The target was a DUF1801 domain-containing protein from Acidobacteriota.

Target sequence: MKMKKYGSFDEYLADQSPKNRSIIRTLRTFVKRVAPGLRESVKWGNGCWVMGKVPVAYVYSAPKYVQFGFFRGAGLKDPQEILEGTGQYVRHIKVHKASDIDEDAFRALLRQAAR

Starting minibinder sequence: MKEITEDQLDELQEVLRENYPDNDPAEEVFFEAAAMRALGDHESIRKLLREHFADDSPELVEFIRKLA

Folding the sequences together gives this model.
Amino acid sequence: MKMKKYGSFDEYLADQSPKNRSIIRTLRTFVKRVAPGLRESVKWGNGCWVMGKVPVAYVYSAPKYVQFGFFRGAGLKDPQEILEGTGQYVRHIKVHKASDIDEDAFRALLRQAAR
Amino acid sequence: MKEITEDQLDELQEVLRENYPDNDPAEEVFFEAAAMRALGDHESIRKLLREHFADDSPELVEFIRKLA
Repeated sequence: MKMKKYGSFDEYLADQSPKNRSIIRTLRTFVKRVAPGLRESVKWGNGCWVMGKVPVAYVYSAPKYVQFGFFRGAGLKDPQEILEGTGQYVRHIKVHKASDIDEDAFRALLRQAAR
Repeated sequence: MKEITEDQLDELQEVLRENYPDNDPAEEVFFEAAAMRALGDHESIRKLLREHFADDSPELVEFIRKLA
């Protein structure tokens, strides 16, 4: 079983289900607006955002939702307690539809992750 | 003290997806390993994998052994 390889975020996005593509496109636009210093990348078959060579955030496309994840999520201040995960570093938010994207809460997390 | 390479991380993902297709917990373990590698915390990756998969399929057990 071979991992899918994408040459760009555009290519990754185009290969997602219509529903998840809409969610990921919304997140992509949001990240460009809030954290324009991050670079788009594709790593491990997923859309990612990097600062230099350091991975900052990712999307993972599951059948019924998109994970918007933070590689150093455990260190983020999360007063609204929207982050999920029990690992040492990674936290994520499950996004089932674009309206689940609370831009104020997501912005506070993304700005911390991107610094 | 041996570093885990990007290629080994790619290989890990392929092995996990083969043994746990469409398995969110397995993908979450993978992203944790990726974070650990990005931060230079290679020993934590070995511990993580042993804790989750040490007595798993022969393919996973052997892959984890090769990382030691």

All structures and outcomes reported here were computed with a structural model and remain plausible but untested predictions.

In the first round, Asp22→Gly + Glu27→Met was predicted to boost binding over the starting design. Binder position 22, in a loop, made no lasting contact in either form. Met27, in helix 2, lay against target Tyr60 as the glutamate had, and binder Asp24 also came to rest on that ring. An uncharged side chain plausibly suited the aromatic surface better, although the mutations were not tested separately. This design became the baseline.

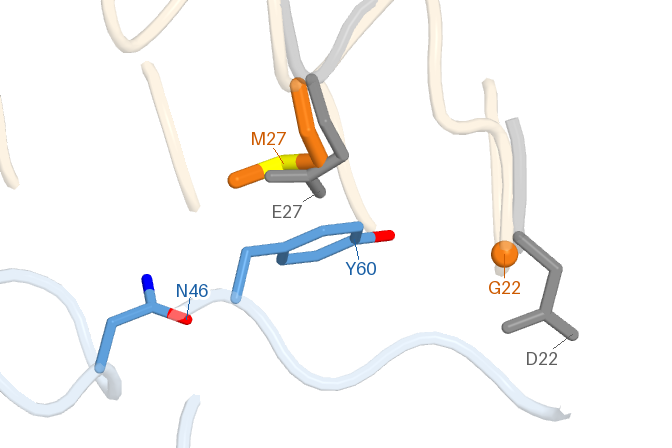
Glu27→Met + Asp22→Gly near target Asn46 and Tyr60, with old side chains in gray, new ones in orange and target residues in blue. Here and below, any dashes link polar atoms that lie close in one sampled model; the text follows the consensus of the predictions, so the two can differ.

The sequence containing Leu9→Thr + Asn23→Val was predicted to bind more loosely than the baseline and was dropped. Thr9, in helix 1, still touched target Trp44, and loop position 23 only grazed target Tyr60 before and after. Despite new contacts elsewhere, binder Asp24 lost its packing on Tyr60 and binder Glu28 its hydrogen bond to target Gln67, so the cost may have been indirect.

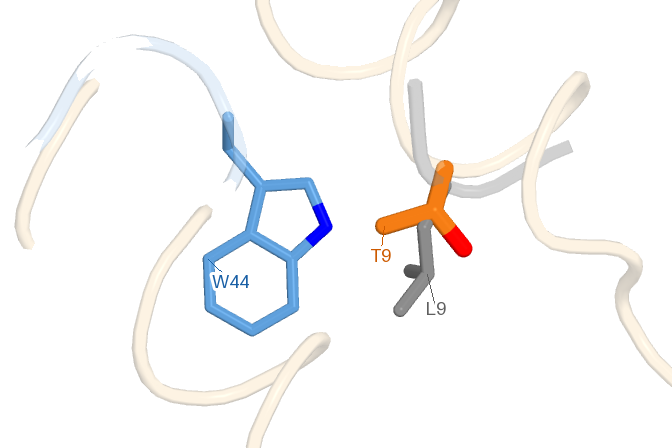
Leu9→Thr beside target Trp44.

With Gln13→Gly + Ser44→Gln, modelled binding appeared essentially unaffected, and the baseline stood. In helix 1, Gln13 had packed against target Met3 and Trp44 and hydrogen-bonded to the Trp44 backbone, whereas glycine only brushed Met3. Binder position 44, in helix 3, stayed at the fringe of target Gln88. The glutamine's contacts therefore seemed dispensable.

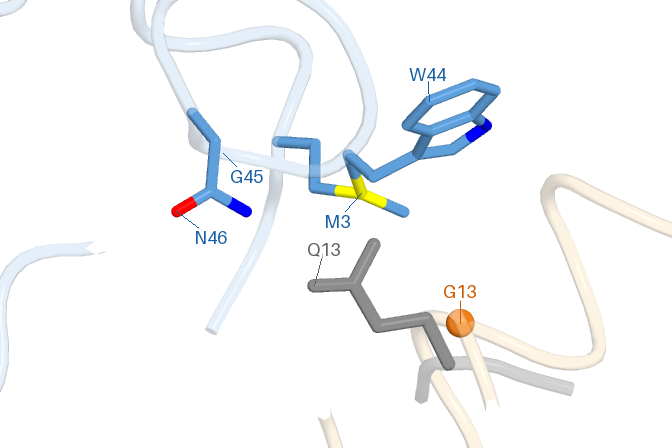
Gln13→Gly with target Met3, Trp44, Gly45 and Asn46.

Predicted affinity improved over the baseline with Leu39→Glu. This helix 2 leucine had rested against target Arg72 and Tyr89. Glutamate kept the Tyr89 contact and formed a salt bridge with Arg72. Placing a negative charge beside the arginine was the likely source of the gain, and the mutation was carried forward.

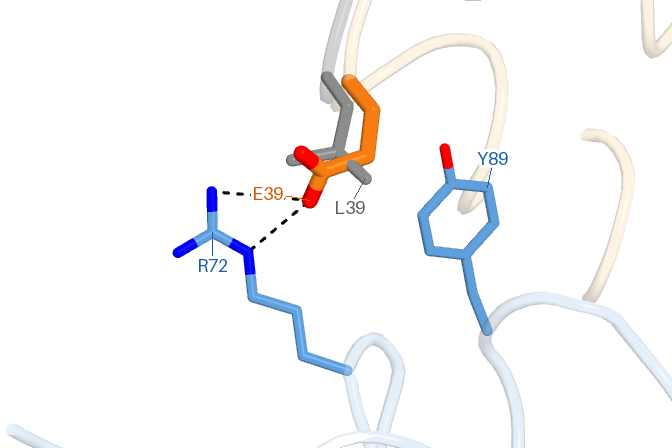
Leu39→Glu with target Arg72 and Tyr89.

Per the model, Asp24→Trp + Asp41→Tyr probably impaired recognition of the target, and the pair was discarded. In helix 2, Asp24 had hydrogen-bonded to target Tyr60 and Tyr65. Tryptophan instead spread across target Tyr58, Tyr60, Gln67 and His92, while loop residue Tyr41 turned a marginal contact into packing on target Tyr89. Binder Leu9, Glu28 and Phe31 lost their respective contacts with target Trp44, Gln67 and Asn46, suggesting that the added bulk disturbed the surrounding fit.

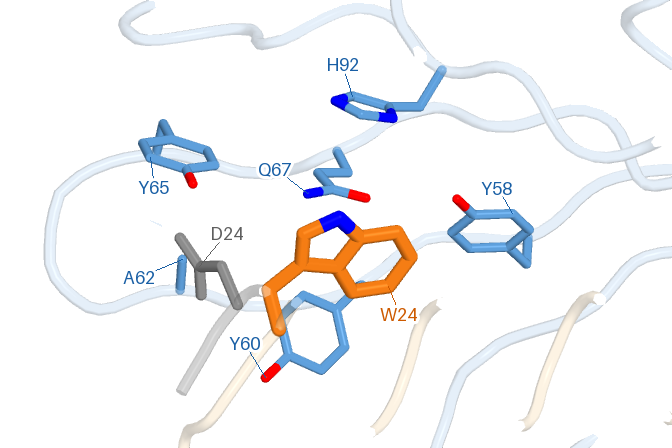
Asp24→Trp among target Tyr58, Tyr60, Ala62, Tyr65, Gln67 and His92.

Placed in the baseline, Phe30→Tyr + Phe31→Leu shifted predicted binding very unfavorably and was not kept. Both positions were in helix 2. Phe30 had leaned on target Trp44, but tyrosine found no stable partner. Phe31 had reached target Asn46, Tyr58, Tyr60, Phe71 and Val90, of which leucine retained only Tyr58 and Phe71. Binder Leu9 also left Trp44. Leucine probably filled this largely aromatic site less well than a flat ring, though either mutation could have contributed.

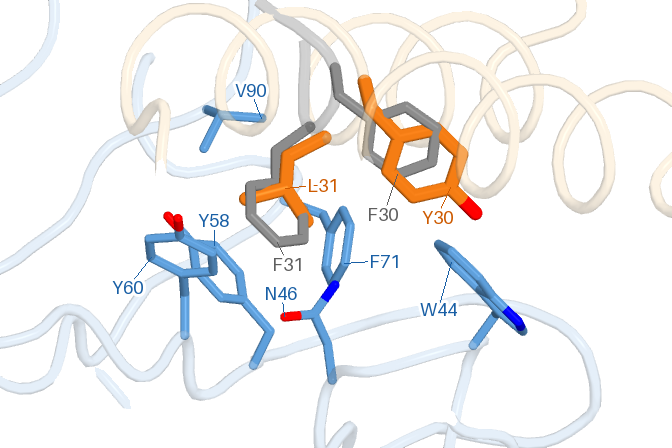
Phe31→Leu + Phe30→Tyr with target Trp44, Asn46, Tyr58, Tyr60, Phe71 and Val90.

In this binder, Gln13→Ala + Ala38→Met was computed to strengthen binding. Alanine, which favors helices, preserved the packing on target Met3 and Trp44. In helix 2, Met38 kept the contact with target Pro55 and extended to target Phe71. Binder Glu14 gained a salt bridge with target Lys5, while binder Phe31 lost touch with target Asn46. A steadier helix or added nonpolar contact could each have explained the gain. Both mutations entered the baseline.

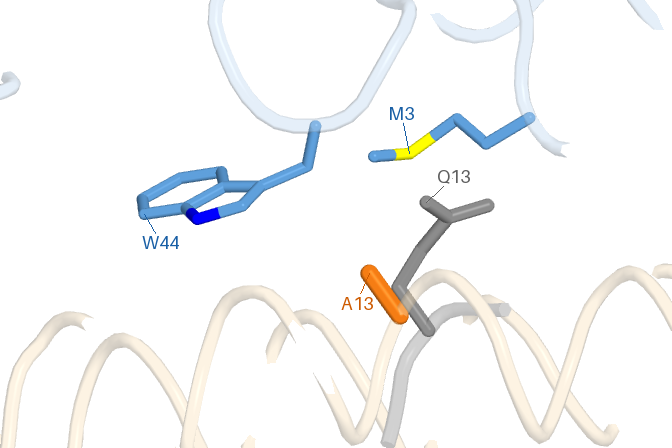
Gln13→Ala beside target Met3 and Trp44.

The sequence containing Asp24→Pro + Glu28→Asn bound more tightly in the model and became the new baseline. Proline gave up the aspartate's hydrogen bonds but still packed on target Tyr60 and Tyr65, and Asn28 preserved the hydrogen bond to target Gln67. The backbone of binder Asn23 gained a hydrogen bond to Tyr60, and binder Phe31 regained target Asn46, although the Glu14 salt bridge disappeared. Proline is well tolerated at the start of a helix and may have stiffened this end of helix 2 in a useful position.

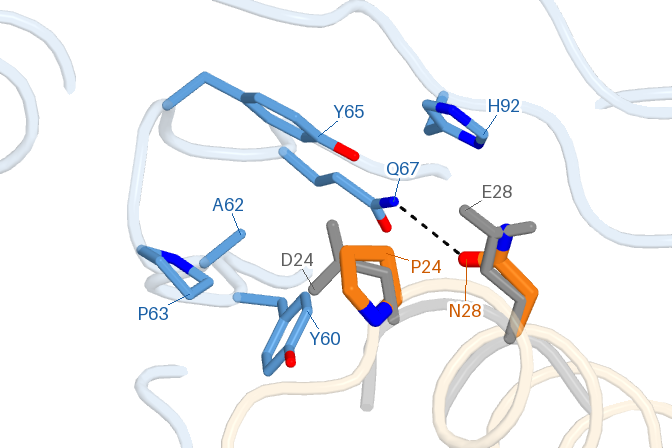
Asp24→Pro + Glu28→Asn with target Tyr60, Ala62, Pro63, Tyr65, Gln67 and His92.

In the presence of Met38→Ala + Asp41→Glu, predicted binding appeared about the same, and the baseline was retained. Alanine held target Pro55 but no longer reached Phe71. Meanwhile, the longer Glu41 packed against and hydrogen-bonded to target Tyr89, which aspartate had scarcely touched. Either the changes offset each other or neither mattered much.

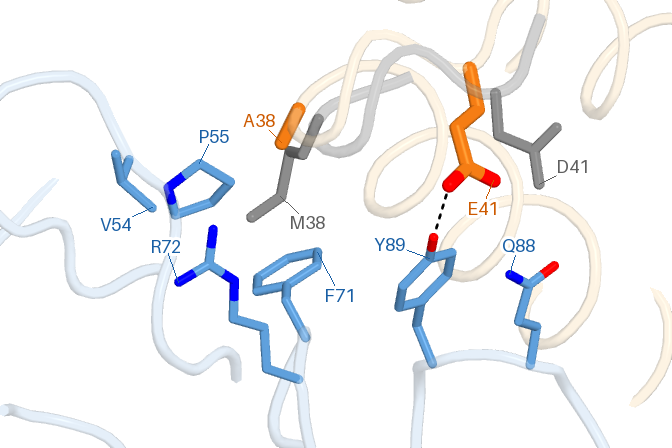
Met38→Ala + Asp41→Glu with target Val54, Pro55, Phe71, Arg72, Gln88 and Tyr89.

Computed affinity fell below the baseline with Pro24→Ile + Ser44→Tyr, and the pair was set aside. Isoleucine exchanged target Tyr60 and Tyr65 for Ala62, and binder Tyr44 made no persistent contact. The hydrogen bond from the binder's Asn23 backbone to Tyr60 was lost, as was the contact of binder Phe31 with target Asn46. New contacts at binder Glu14 and Asp41 evidently did not compensate. The branched side chain may have seated the start of helix 2 less well.

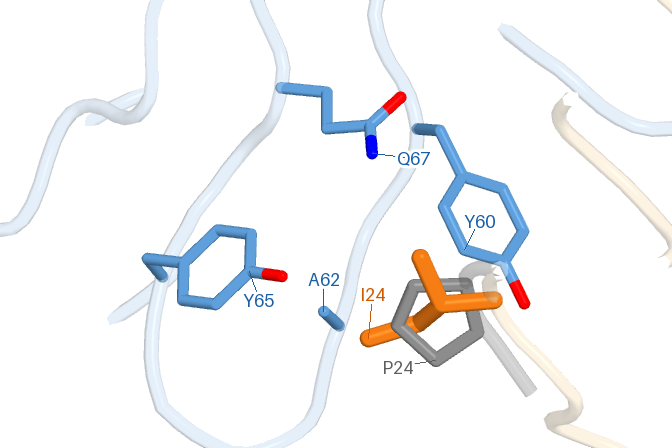
Pro24→Ile with target Tyr60, Ala62, Tyr65 and Gln67.

According to the model, Asp10→Thr probably left recognition intact, and it was not adopted. Asp10, in helix 1, had hydrogen-bonded to target Trp44, whereas threonine only skimmed Met3 and Trp44. Binder Ala13 slipped off the tryptophan, but binder Glu6 formed a hydrogen bond to it, perhaps standing in for the aspartate.

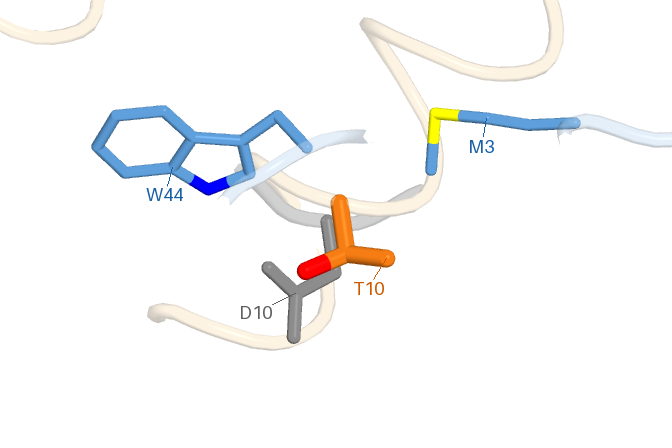
Asp10→Thr near target Met3 and Trp44.

When added to the baseline, Glu6→Gln + Glu32→Ile moved predicted binding sharply downward and was discarded. Binder position 6 merely went from no steady contact to a slight touch on target Trp44. Glu32, in helix 2, had lain along the target loop from Gly87 to Val90, hydrogen-bonding to the backbone of Gln88, Tyr89 and Val90. Isoleucine touched only Val90. A carboxylate can accept hydrogen bonds from backbone amides and a hydrocarbon cannot, making position 32 the likelier cause.

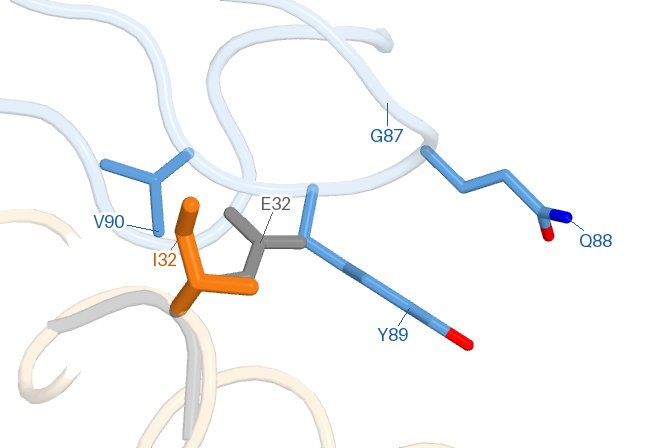
Glu32→Ile at target Gly87, Gln88, Tyr89 and Val90.

Pro24→Ile + Asp41→Tyr reduced the modelled binding of this design, so the baseline remained. Tyr41 again packed on target Tyr89, and Ile24 touched target Ala62 and Tyr65 but not Tyr60. As in the earlier isoleucine variant, binder Asn23 lost its backbone hydrogen bond and binder Phe31 its contact with target Asn46. The recurrence pointed to position 24, without clearing Tyr41.

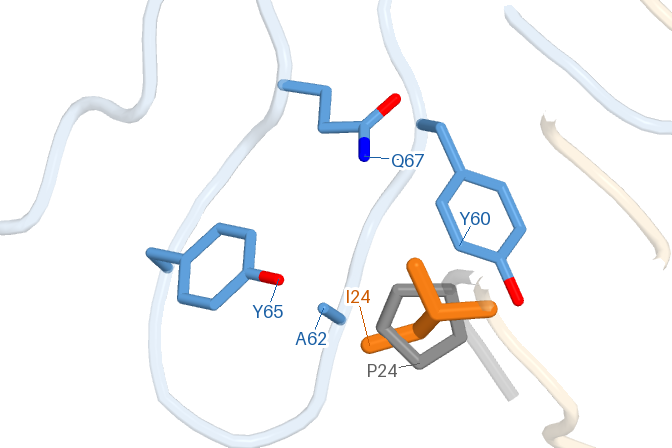
Pro24→Ile beside target Tyr60, Ala62, Tyr65 and Gln67.

The sequence carrying Arg17→Met + Glu32→Leu was expected to bind less tightly and was not retained. Arg17, in helix 1, had packed on target Met3 and hydrogen-bonded to target Asn46 and the Trp44 backbone; methionine kept only the packing. Leu32 touched target Tyr89 but could not replace the glutamate's backbone hydrogen bonds. Binder Phe31 also lost Asn46. Both mutations removed polar contacts, so either could have been responsible.

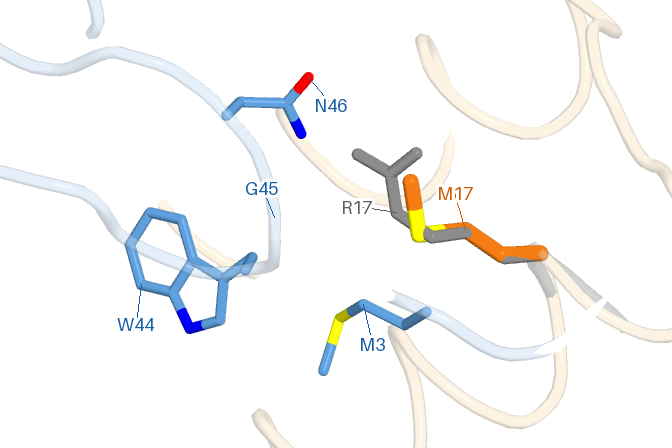
Arg17→Met with target Met3, Trp44, Gly45 and Asn46.

With Arg17→His + Glu39→Trp present, binding appeared little changed in the prediction, and the baseline was kept. Histidine likewise retained only target Met3, and binder Phe31 again left target Asn46. Trp39 gave up the salt bridge but packed on target Val54, Arg72 and Tyr89, while binder Glu14 paired with target Lys5. These gains may have balanced the losses. The tolerated loss of Arg17 also suggested that Glu32 had mattered more in the preceding round.

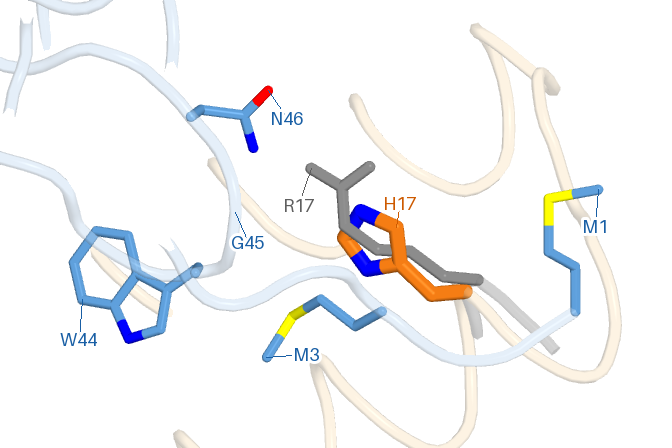
Arg17→His with target Met1, Met3, Trp44, Gly45 and Asn46.

Predicted affinity held at about the baseline level with Glu6→Asp + Lys66→Ser, and neither mutation was adopted. These binder positions, in helices 1 and 4, had no sustained target contact before or after, consistent with the neutral result.

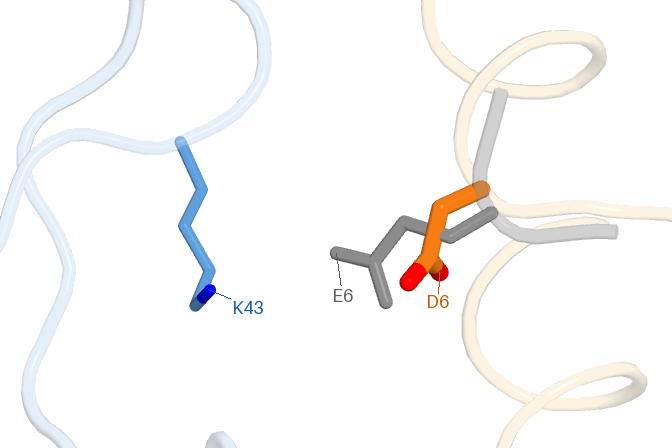
Glu6→Asp near target Lys43.

By the model's estimate, Phe30→Tyr + Ala34→Pro probably weakened recognition, and the pair was dropped. Tyr30 traded packing on target Trp44 for hydrogen bonds to its backbone and to Asn46, and touched target Tyr60. Pro34 kept the alanine's Trp44 contact and added target Phe71. Helix 1 also gained polar contacts, but binder Pro24 left Tyr60 and Tyr65, and binder Asn23 lost its backbone hydrogen bond. A proline in mid-helix may have distorted helix 2, although the tyrosine could also have been at fault.

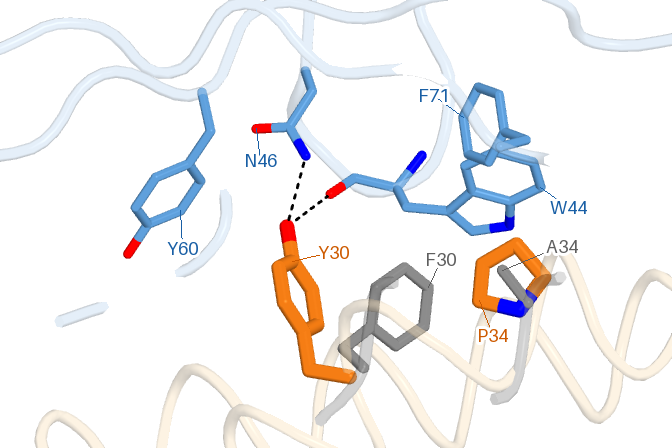
Phe30→Tyr + Ala34→Pro with target Trp44, Asn46, Tyr60 and Phe71.

Introduced into the baseline, Phe30→Tyr + Glu32→His shifted predicted binding strongly for the worse and was discarded. The model could not place this binder reliably, so no new contacts could be assigned. The mutations removed both the phenylalanine that had met target Trp44 and the glutamate that had held the target's Gly87–Val90 loop, and their individual effects were unresolved.

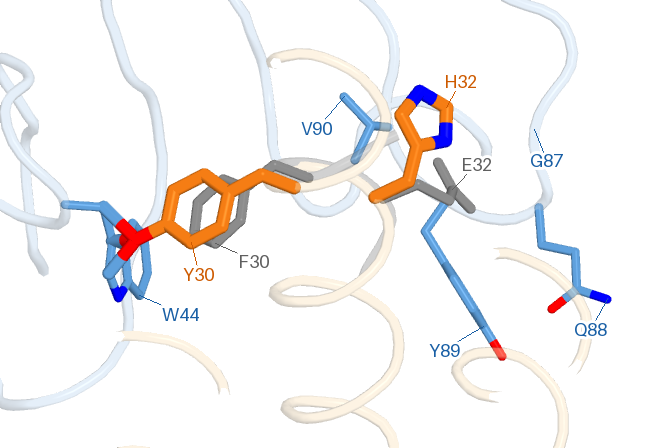
Glu32→His + Phe30→Tyr with target Trp44, Gly87, Gln88, Tyr89 and Val90.

The best design overall came from the eighth round and carried Gln13→Ala + Asp22→Gly + Asp24→Pro + Glu27→Met + Glu28→Asn + Ala38→Met + Leu39→Glu. It was predicted to bind far better than the starting design, with a confidently modelled interface.

Final sequence: MKEITEDQLDELAEVLRENYPGNPPAMNVFFEAAAMRMEGDHESIRKLLREHFADDSPELVEFIRKLA

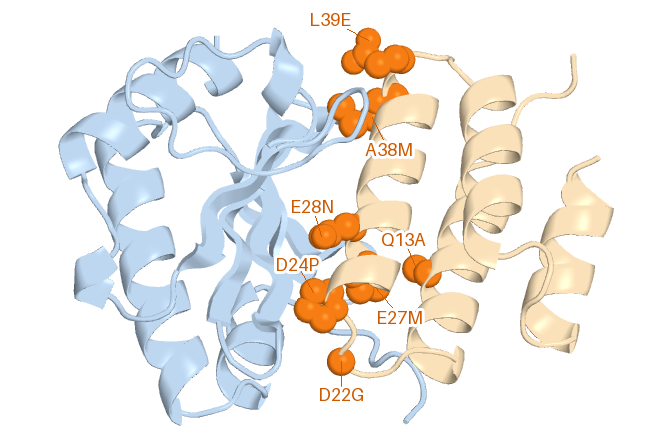
The whole final complex, with the target in pale blue, the binder in pale orange and side chains that differ from the start as orange spheres.

The predictions favored an interface carried mainly by binder helix 2. At its center, they favored Phe31 in the target's aromatic site of Tyr58, Tyr60 and Phe71, Phe30 against target Trp44, and Glu32 bonding to the target backbone from Gln88 to Val90. At the start of the helix, they favored compact Pro24 and nonpolar Met27 against the target tyrosines, with a hydrogen-bonding residue at 28 for target Gln67. At the far end, glutamate at 39 opposite target Arg72 gave the only gain traced to a single mutation, though tryptophan was tolerated there alongside His17. Met38 added nonpolar contact but seemed replaceable. Helix 1 covered target Met3 and Trp44 and was more permissive at positions 10, 13 and 17.

The predictions disfavored designs with isoleucine, leucine or histidine at 32, tryptophan or isoleucine at 24, tyrosine at 30 or 41, leucine at 31, proline at 34, or Thr9 with Val23. All of these came from paired mutations, so the evidence was strongest where a loss recurred, at positions 24, 30 and 32.